Side-chain substitutions in a nanobody against a bacterial nucleotidyltransferase

The target is a bacterial nucleotidyltransferase with the sequence: MTPDDDVPDLTAFESALSRLTDALAQSKSEWVRDASIQRFEFTIELAWKAVARFARREGIECVSPRQAFRAAFKLGWIEDDDVWLAMVEDRNFTSHTYNEGLAEQLYARLPRYQEAQSQLLERLRQLW

The starting nanobody, numbered sequentially rather than by an antibody scheme, is: QVKLEESGGGLVQAGGSLRLSCAASGRTSSIYMMGWFRQTPGKERELVAAIHWRSGGTHYADSVKGRFTISRDNAKSTVYLQMNSLKPEDTAVYYCAAVLRPSPDDYWGPGTQVTVSS

This is the structural model for those sequences.
């Protein structure tokens, strides 16, 4: 049976997050680090769009990642507003020039970010 | 999507040199980094060298430092691996890989055999 358009589809977000999780489980290397950062950027894009779709069903319009995660916090879908704002800042930063020192710092934060995103995915599933 | 195609593999005597090329086609404007991996039968694929597309920053496995050089030609969407002072231990299938921005997966070429004889 095809998915119902009235039910927000979490498949893309789940798939992207699974790929990030797999990358973080690999032995660390410069390749894995930088690939994980790109996968993280992709997960944040899909996470905020998923949140925006759920928020619209609650009558809230979100047109940016910051707006979406702020709404998720108010609606009780995420617990730690600071972590999610940090993710948005890190995503915006990585769209600029390469800096190995900052890439190392971001990579070190990715396990915490992956955990937060997994919790959001689970929470959104429970809303349906 | 990008398609990757390696060339330049072959048979060479120990102490010799080879230059591998990997041409990318498709969404090449989205390339974030490219690199070379190698694999021998029954072992895991290992990173040999990587290069960031815009900055040119590089990384090398310890086993190849000082002998191998990765470079790129952004205009041709091509990455190269210059392999000097080759050893029998360098014998492997060499795979080209790419990461796009943003991308959930790595992209891989079909591989090219490098054989270093005594």
């Amino acid at each position: 049976m095809t998915p119902d358009d009235d039910v927000p589809d979490l498949t893309a977000f789940e798939s992207a997050l699974s790929r990030l999780t797999d990358a973080l489980a690999q032995s660390k290397s410069e390749w894995v680090r930088d690939a994980s950062i790109q996968r993280f950027e992709f997960t944040i894009e899909l996470a905020w769009k998923a949140v925006a779709r759920f928020a619209r069903r609650e009558g809230i319009e979100c047109v940016s990642p910051r707006q979406a995660f702020r709404a998720a916090f108010k609606l009780g879908w995420i617990e730690d507003d600071d972590v999610w704002l940090a993710m948005v800042e890190d995503r915006n930063f990585t769209s600029h020039t390469y800096n190995e020192g900052l890439a190392e710092q971001l990579y070190a934060r990715l396990p915490r970010y992956q955990e937060a995103q997994s919790q959001l995915l689970e929470r959104l599933r429970q809303l349906w | 999507q990008v398609k990757l195609e390696e060339s330049g593999g072959g048979l060479v005597q120990a102490g010799g040199s080879l230059r591998l090329s990997c041409a990318a086609s498709g969404r090449t404007s989205s390339i974030y980094m490219m690199g070379w991996f190698r694999q021998t039968p029954g072992k895991e694929r290992e990173l040999v060298a990587a290069i960031h597309w815009r900055s040119g920053g590089t990384h090398y496995a310890d086993s190849v430092k000082g002998r191998f050089t990765i470079s790129r030609d952004n205009a041709k969407s091509t990455v190269y691996l210059q392999m000097n002072s080759l050893k029998p231990e360098d014998t492997a299938v060499y795979y080209c890989a790419a990461v796009l921005r943003p991308s959930p997966d790595d992209y891989w070429g079909p591989g090219t055999q490098v054989t270093v004889s005594s």

All structures and binding outcomes described here are computed predictions, not measurements.

The first candidate carries G57Y in CDR2, which is predicted to make the binder hold the target more tightly. Gly57 has no stable contact, whereas Tyr57 rests against target Tyr98 and Glu100 and hydrogen-bonds to the latter. Elsewhere, binder His59 gains a hydrogen bond to target Asp34, and binder Arg101 loses its salt bridge to target Glu41. The added packing probably accounts for the gain, and this candidate becomes the template.

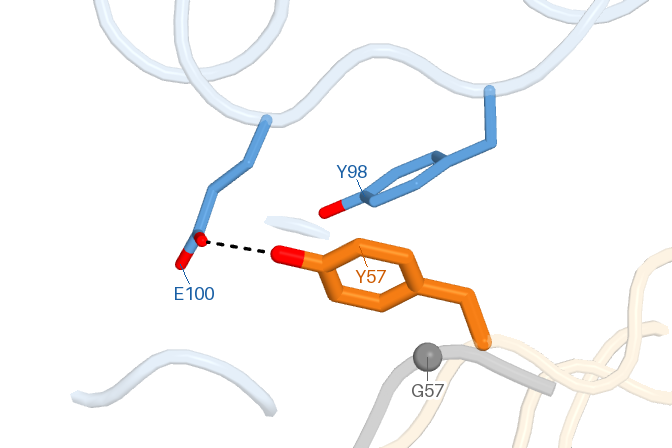
G57Y beside target Tyr98 and Glu100, with the old side chain gray, the new one orange and target residues blue. These views use one predicted model apiece and draw its polar contacts as dashes; a bond that most other predictions lack is treated as absent in the text.

The Y32F variant, altered in CDR1, loses predicted affinity. Phe32 keeps the tyrosine's contact with target Gln38 and adds one with Asp34, but binder His59 no longer hydrogen-bonds to that aspartate. The hydroxyl seems to matter despite having no evident bonding partner on the target, and Tyr32 is retained.

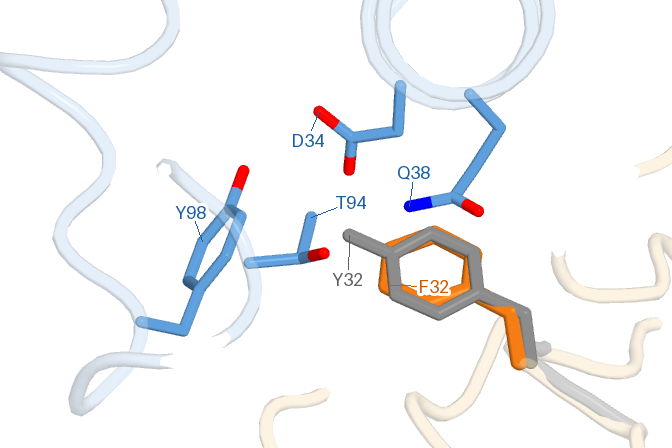
Y32F with target Asp34, Gln38, Thr94 and Tyr98.

The sequence containing P104A in CDR3 is expected to bind about as tightly as the template. Like proline, alanine lies against target Arg19 and Phe42 and hydrogen-bonds through its backbone to Arg39. The ring therefore appears dispensable, though the template keeps it.

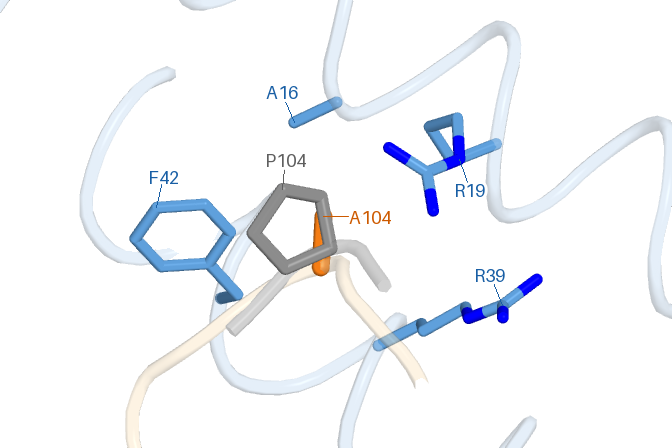
P104A with target Ala16, Arg19, Arg39 and Phe42.

Introducing M33Y in CDR1 brings a steep decline in predicted binding. Met33 nestles against target Trp31, Asp34 and Ala35, but the variant cannot be placed reliably on the target, so its contacts are unknown. A rigid ring may not fit where the flexible methionine does, and the substitution is dropped.

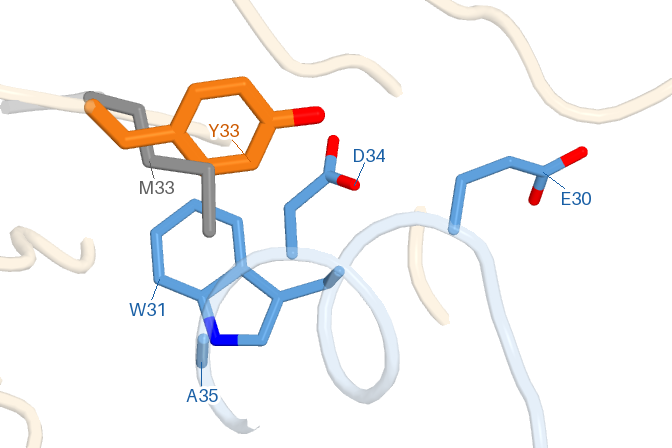
M33Y laid onto the template's pose, with target Glu30, Trp31, Asp34 and Ala35.

Put simply, Y57R loosens the binder's modelled grip. Arg57 still touches target Tyr98, now with a hydrogen bond, and forms salt bridges with Glu30, Asp34 and Glu100. Binder Arg101 also recovers its bridge to target Glu41. However, the new charge lies near target Arg33, and binder His59 loses its bond to Asp34. Repulsion and the cost of stripping water from charged groups may outweigh the new pairings, and Tyr57 stays.

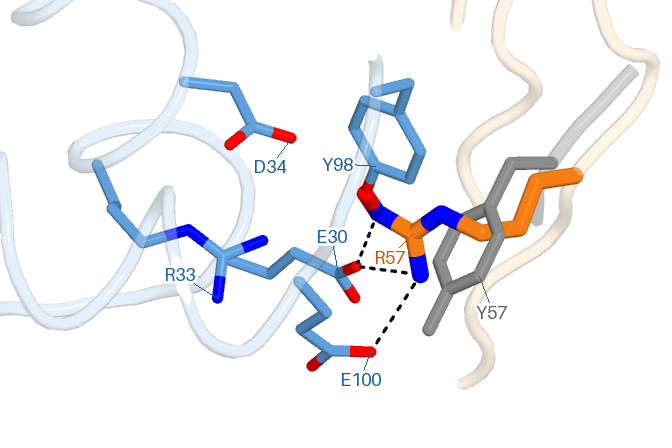
Y57R with target Glu30, Arg33, Asp34, Tyr98 and Glu100.

The Y32K variant suffers a large loss of computed affinity and is set aside. Lys32 still meets target Gln38, but other contacts give way: binder Met33 leaves target Ala35, and binder His59 and Arg101 lose their hydrogen bonds to target Asp34 and the Thr94 backbone, respectively. Tyrosine may brace this region in a way that a flexible, charged chain cannot.

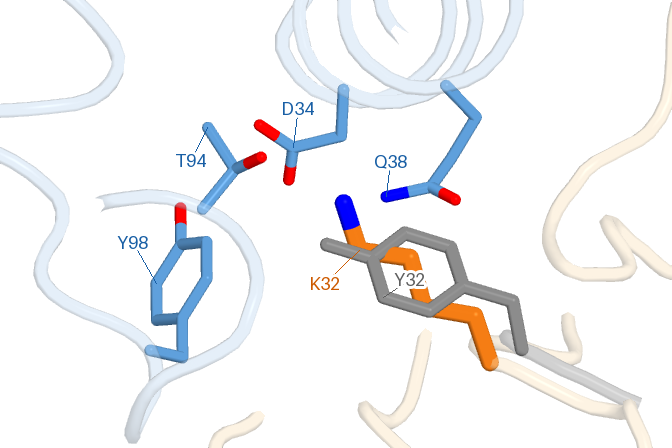
Y32K with target Asp34, Gln38, Thr94 and Tyr98.

With P102R in CDR3, the sequence is predicted to bind far more tightly. Pro102 touches only target Phe42. Arg102 instead lies along target Glu41, forms a salt bridge with it and hydrogen-bonds to the Arg91 backbone, while its own backbone bonds to Gln38. Binder His59 switches its hydrogen bond from target Asp34 to Glu30, binder Val99 reaches target Ala35, and binder Arg101 loses its bond to the target's Thr94 backbone. The new polar contacts plausibly outweigh the nearby positive charge of Arg91. The template now carries G57Y/P102R.

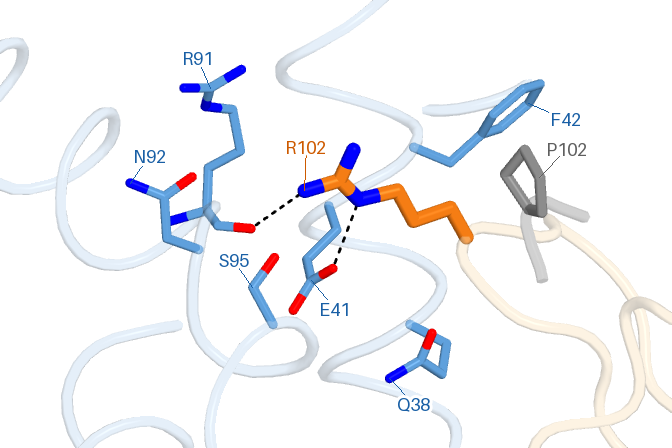
P102R with target Gln38, Glu41, Phe42 and Arg91.

Placing A97Y in CDR3 causes a sharp fall in modelled binding. Both residues contact target Trp31, and the tyrosine adds a hydrogen bond to it while binder Asp106 loses its own. The likeliest inference is that the larger side chain crowds the pocket around the tryptophan. The template keeps Ala97.

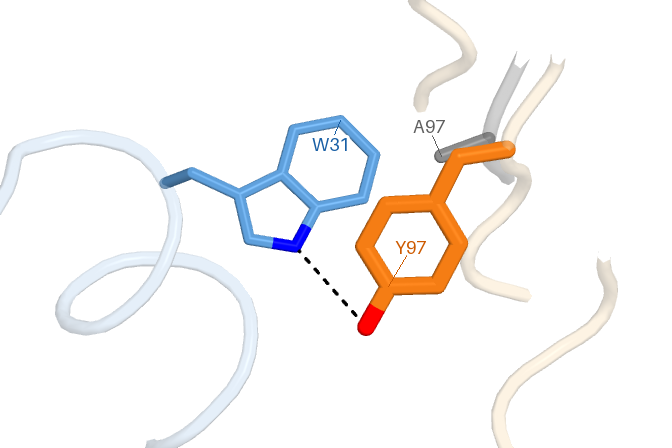
A97Y with target Trp31.

A50V in CDR2 leaves the binder's predicted hold much as before and is not adopted. Valine sits against target Trp31 as alanine does, suggesting room for a little more bulk on this side. Contacts in CDR3 shuffle without net benefit, with backbone bonding to target Gln38 passing from binder Arg102 to Leu100 and Arg101.

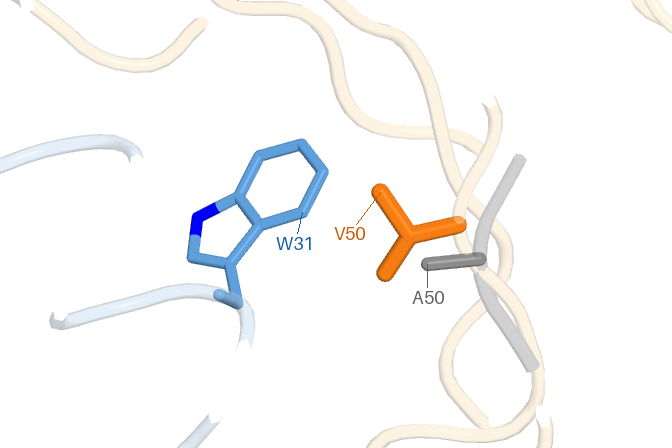
A50V with target Trp31.

The H59F variant, also in CDR2, keeps roughly the same computed affinity. Phe59 preserves the histidine's packing against target Glu30 but cannot hydrogen-bond to it. That bond apparently contributes little, and the template is unchanged.

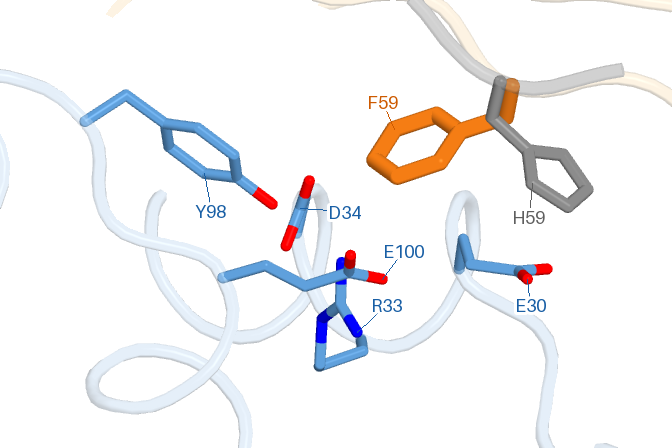
H59F with target Glu30, Arg33, Asp34, Tyr98 and Glu100.

The sequence containing D106G in CDR3 binds with essentially unchanged predicted tightness. Glycine gives up the aspartate's hydrogen bond to target Trp31 and salt bridge to Arg39, and binder Asp105 loses its bridge to target Arg19. Meanwhile, binder Arg102 leaves target Arg91 and bonds to Ser95. Whether this compensates or the lost pairs are worth little is unclear from the contacts. Asp106 remains.

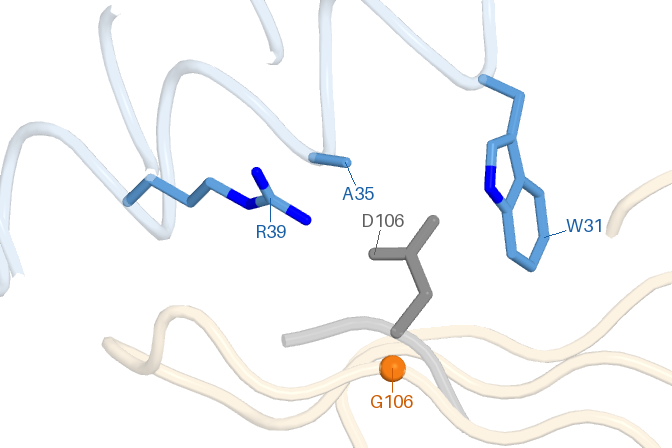
D106G with target Trp31, Ala35 and Arg39.

Introducing Y57V yields no appreciable shift in expected binding. Valine keeps the contact with target Tyr98 but loses those with Glu100, and binder His59 stops hydrogen-bonding to target Glu30. Uncharged packing against Tyr98 thus looks like the useful feature at this position. The template retains tyrosine.

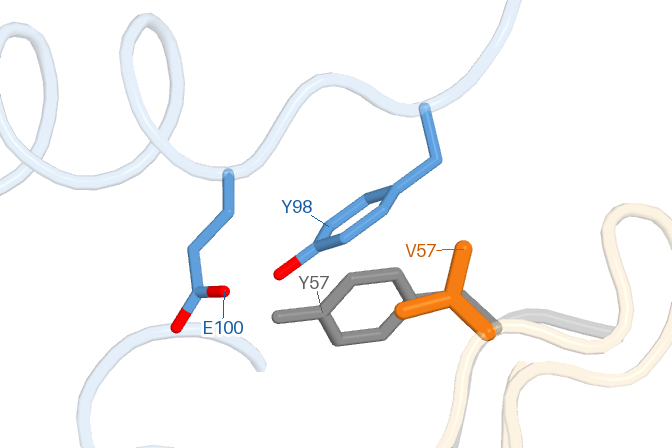
Y57V with target Tyr98 and Glu100.

In short, H59R is predicted to make the binder hold less tightly. Arg59 replaces the histidine's hydrogen bond to target Glu30 with salt bridges to Glu30 and Glu100 and a bond to Tyr98, but it approaches target Arg33. Binder Arg102 also shifts toward target Phe42 and Glu45, losing its packing on Glu41 and its backbone bond to Gln38. Either the repulsion or this displacement could be responsible, and His59 stays.

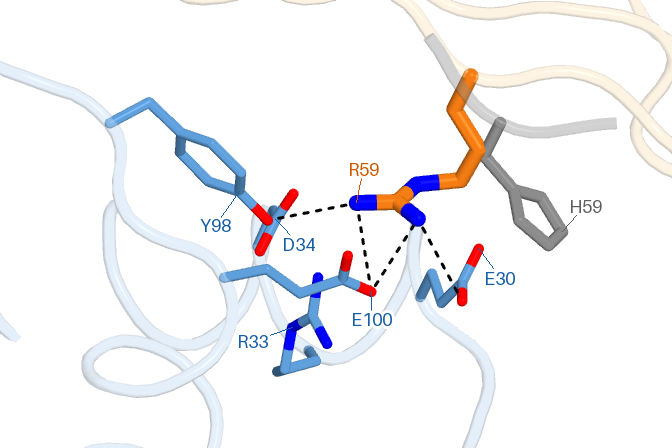
H59R with target Glu30, Arg33, Asp34, Tyr98 and Glu100.

The P104R variant roughly maintains its modelled affinity and is not carried forward. Arginine preserves the proline's contacts with target Arg19, Phe42 and Arg39, and adds packing against Ser15 and Ala16 and a hydrogen bond to Ser15. Repulsion from Arg19 may cancel these gains, or the side chain may simply matter little, as P104A suggests.

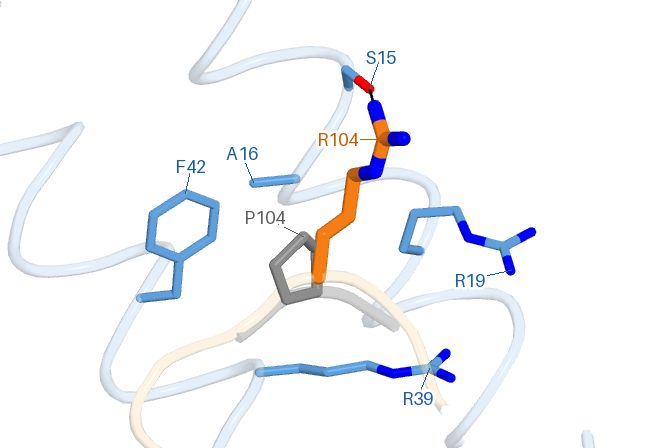
P104R with target Ser15, Ala16, Arg19, Arg39 and Phe42.

The sequence bearing Y32L is expected to bind more loosely. Leucine touches target Gln38 and Thr94, just as tyrosine does in this template. Hydrogen bonds from CDR3 to those residues rearrange, and binder His59 loses its bond to target Glu30. These changes do not clearly explain the loss, although it fits a preference for the whole phenolic side chain. Tyr32 is kept.

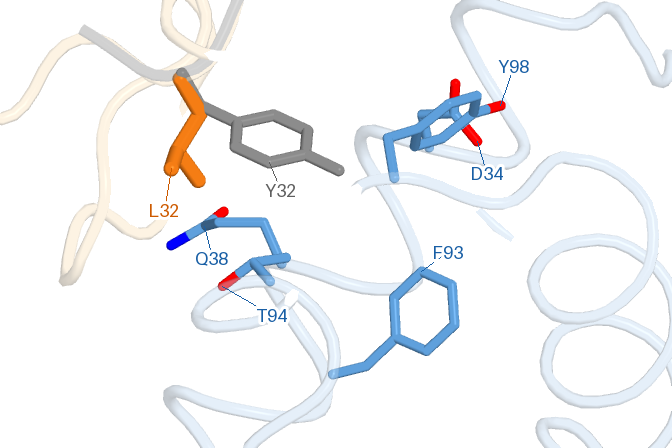
Y32L with target Asp34, Gln38, Phe93, Thr94 and Tyr98.

Introducing Y57R, now alongside binder Arg102, again produces a decline in predicted binding. Arginine trades the tyrosine's contacts with target Glu100 for salt bridges to Glu30 and Asp34 and a hydrogen bond to Tyr98, while binder Tyr32 and Arg101 both leave target Thr94. It once more lies near target Arg33, which supports repulsion as a cause, and the template stands.

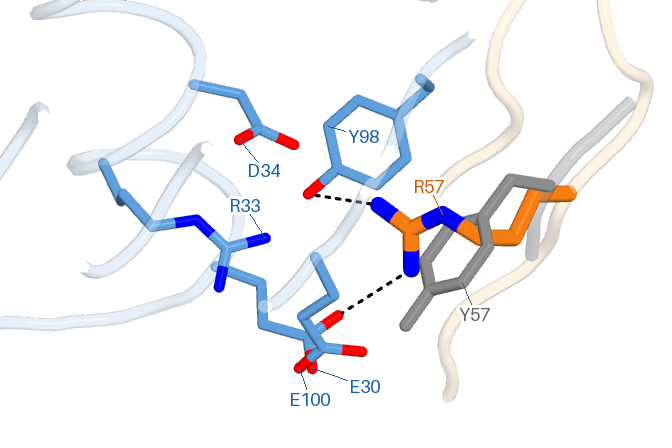
Y57R in the Arg102 template, with target Glu30, Arg33, Asp34, Tyr98 and Glu100.

The best design overall is G57Y/P102R, which has a confidently modelled interface and is predicted to bind far better than the starting nanobody. Its sequence is: QVKLEESGGGLVQAGGSLRLSCAASGRTSSIYMMGWFRQTPGKERELVAAIHWRSGYTHYADSVKGRFTISRDNAKSTVYLQMNSLKPEDTAVYYCAAVLRRSPDDYWGPGTQVTVSS

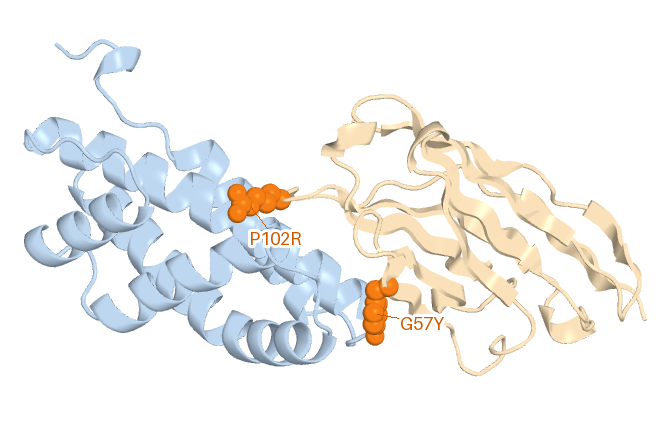
The final complex, with the target pale blue, the binder pale orange and the G57Y/P102R side chains as orange spheres.

The predictions favor a binder that surrounds target Trp31 with Met33, Phe37, Leu47, Ala50, Ala97 and Val99. Valine is tolerated at binder position 50, but tyrosine at 33 or 97 is strongly disfavored. They also favor arginine at binder position 102, paired with target Glu41, and an uncharged side chain such as tyrosine or valine at 57, against target Tyr98. Binder position 32 does better with tyrosine than with phenylalanine, leucine or especially lysine, whereas 104 and 106 tolerate the substitutions tried and 59 accepts phenylalanine. Arginine is best avoided at 57 and 59, where it lies near target Arg33 and predicted binding falls despite the additional salt bridges.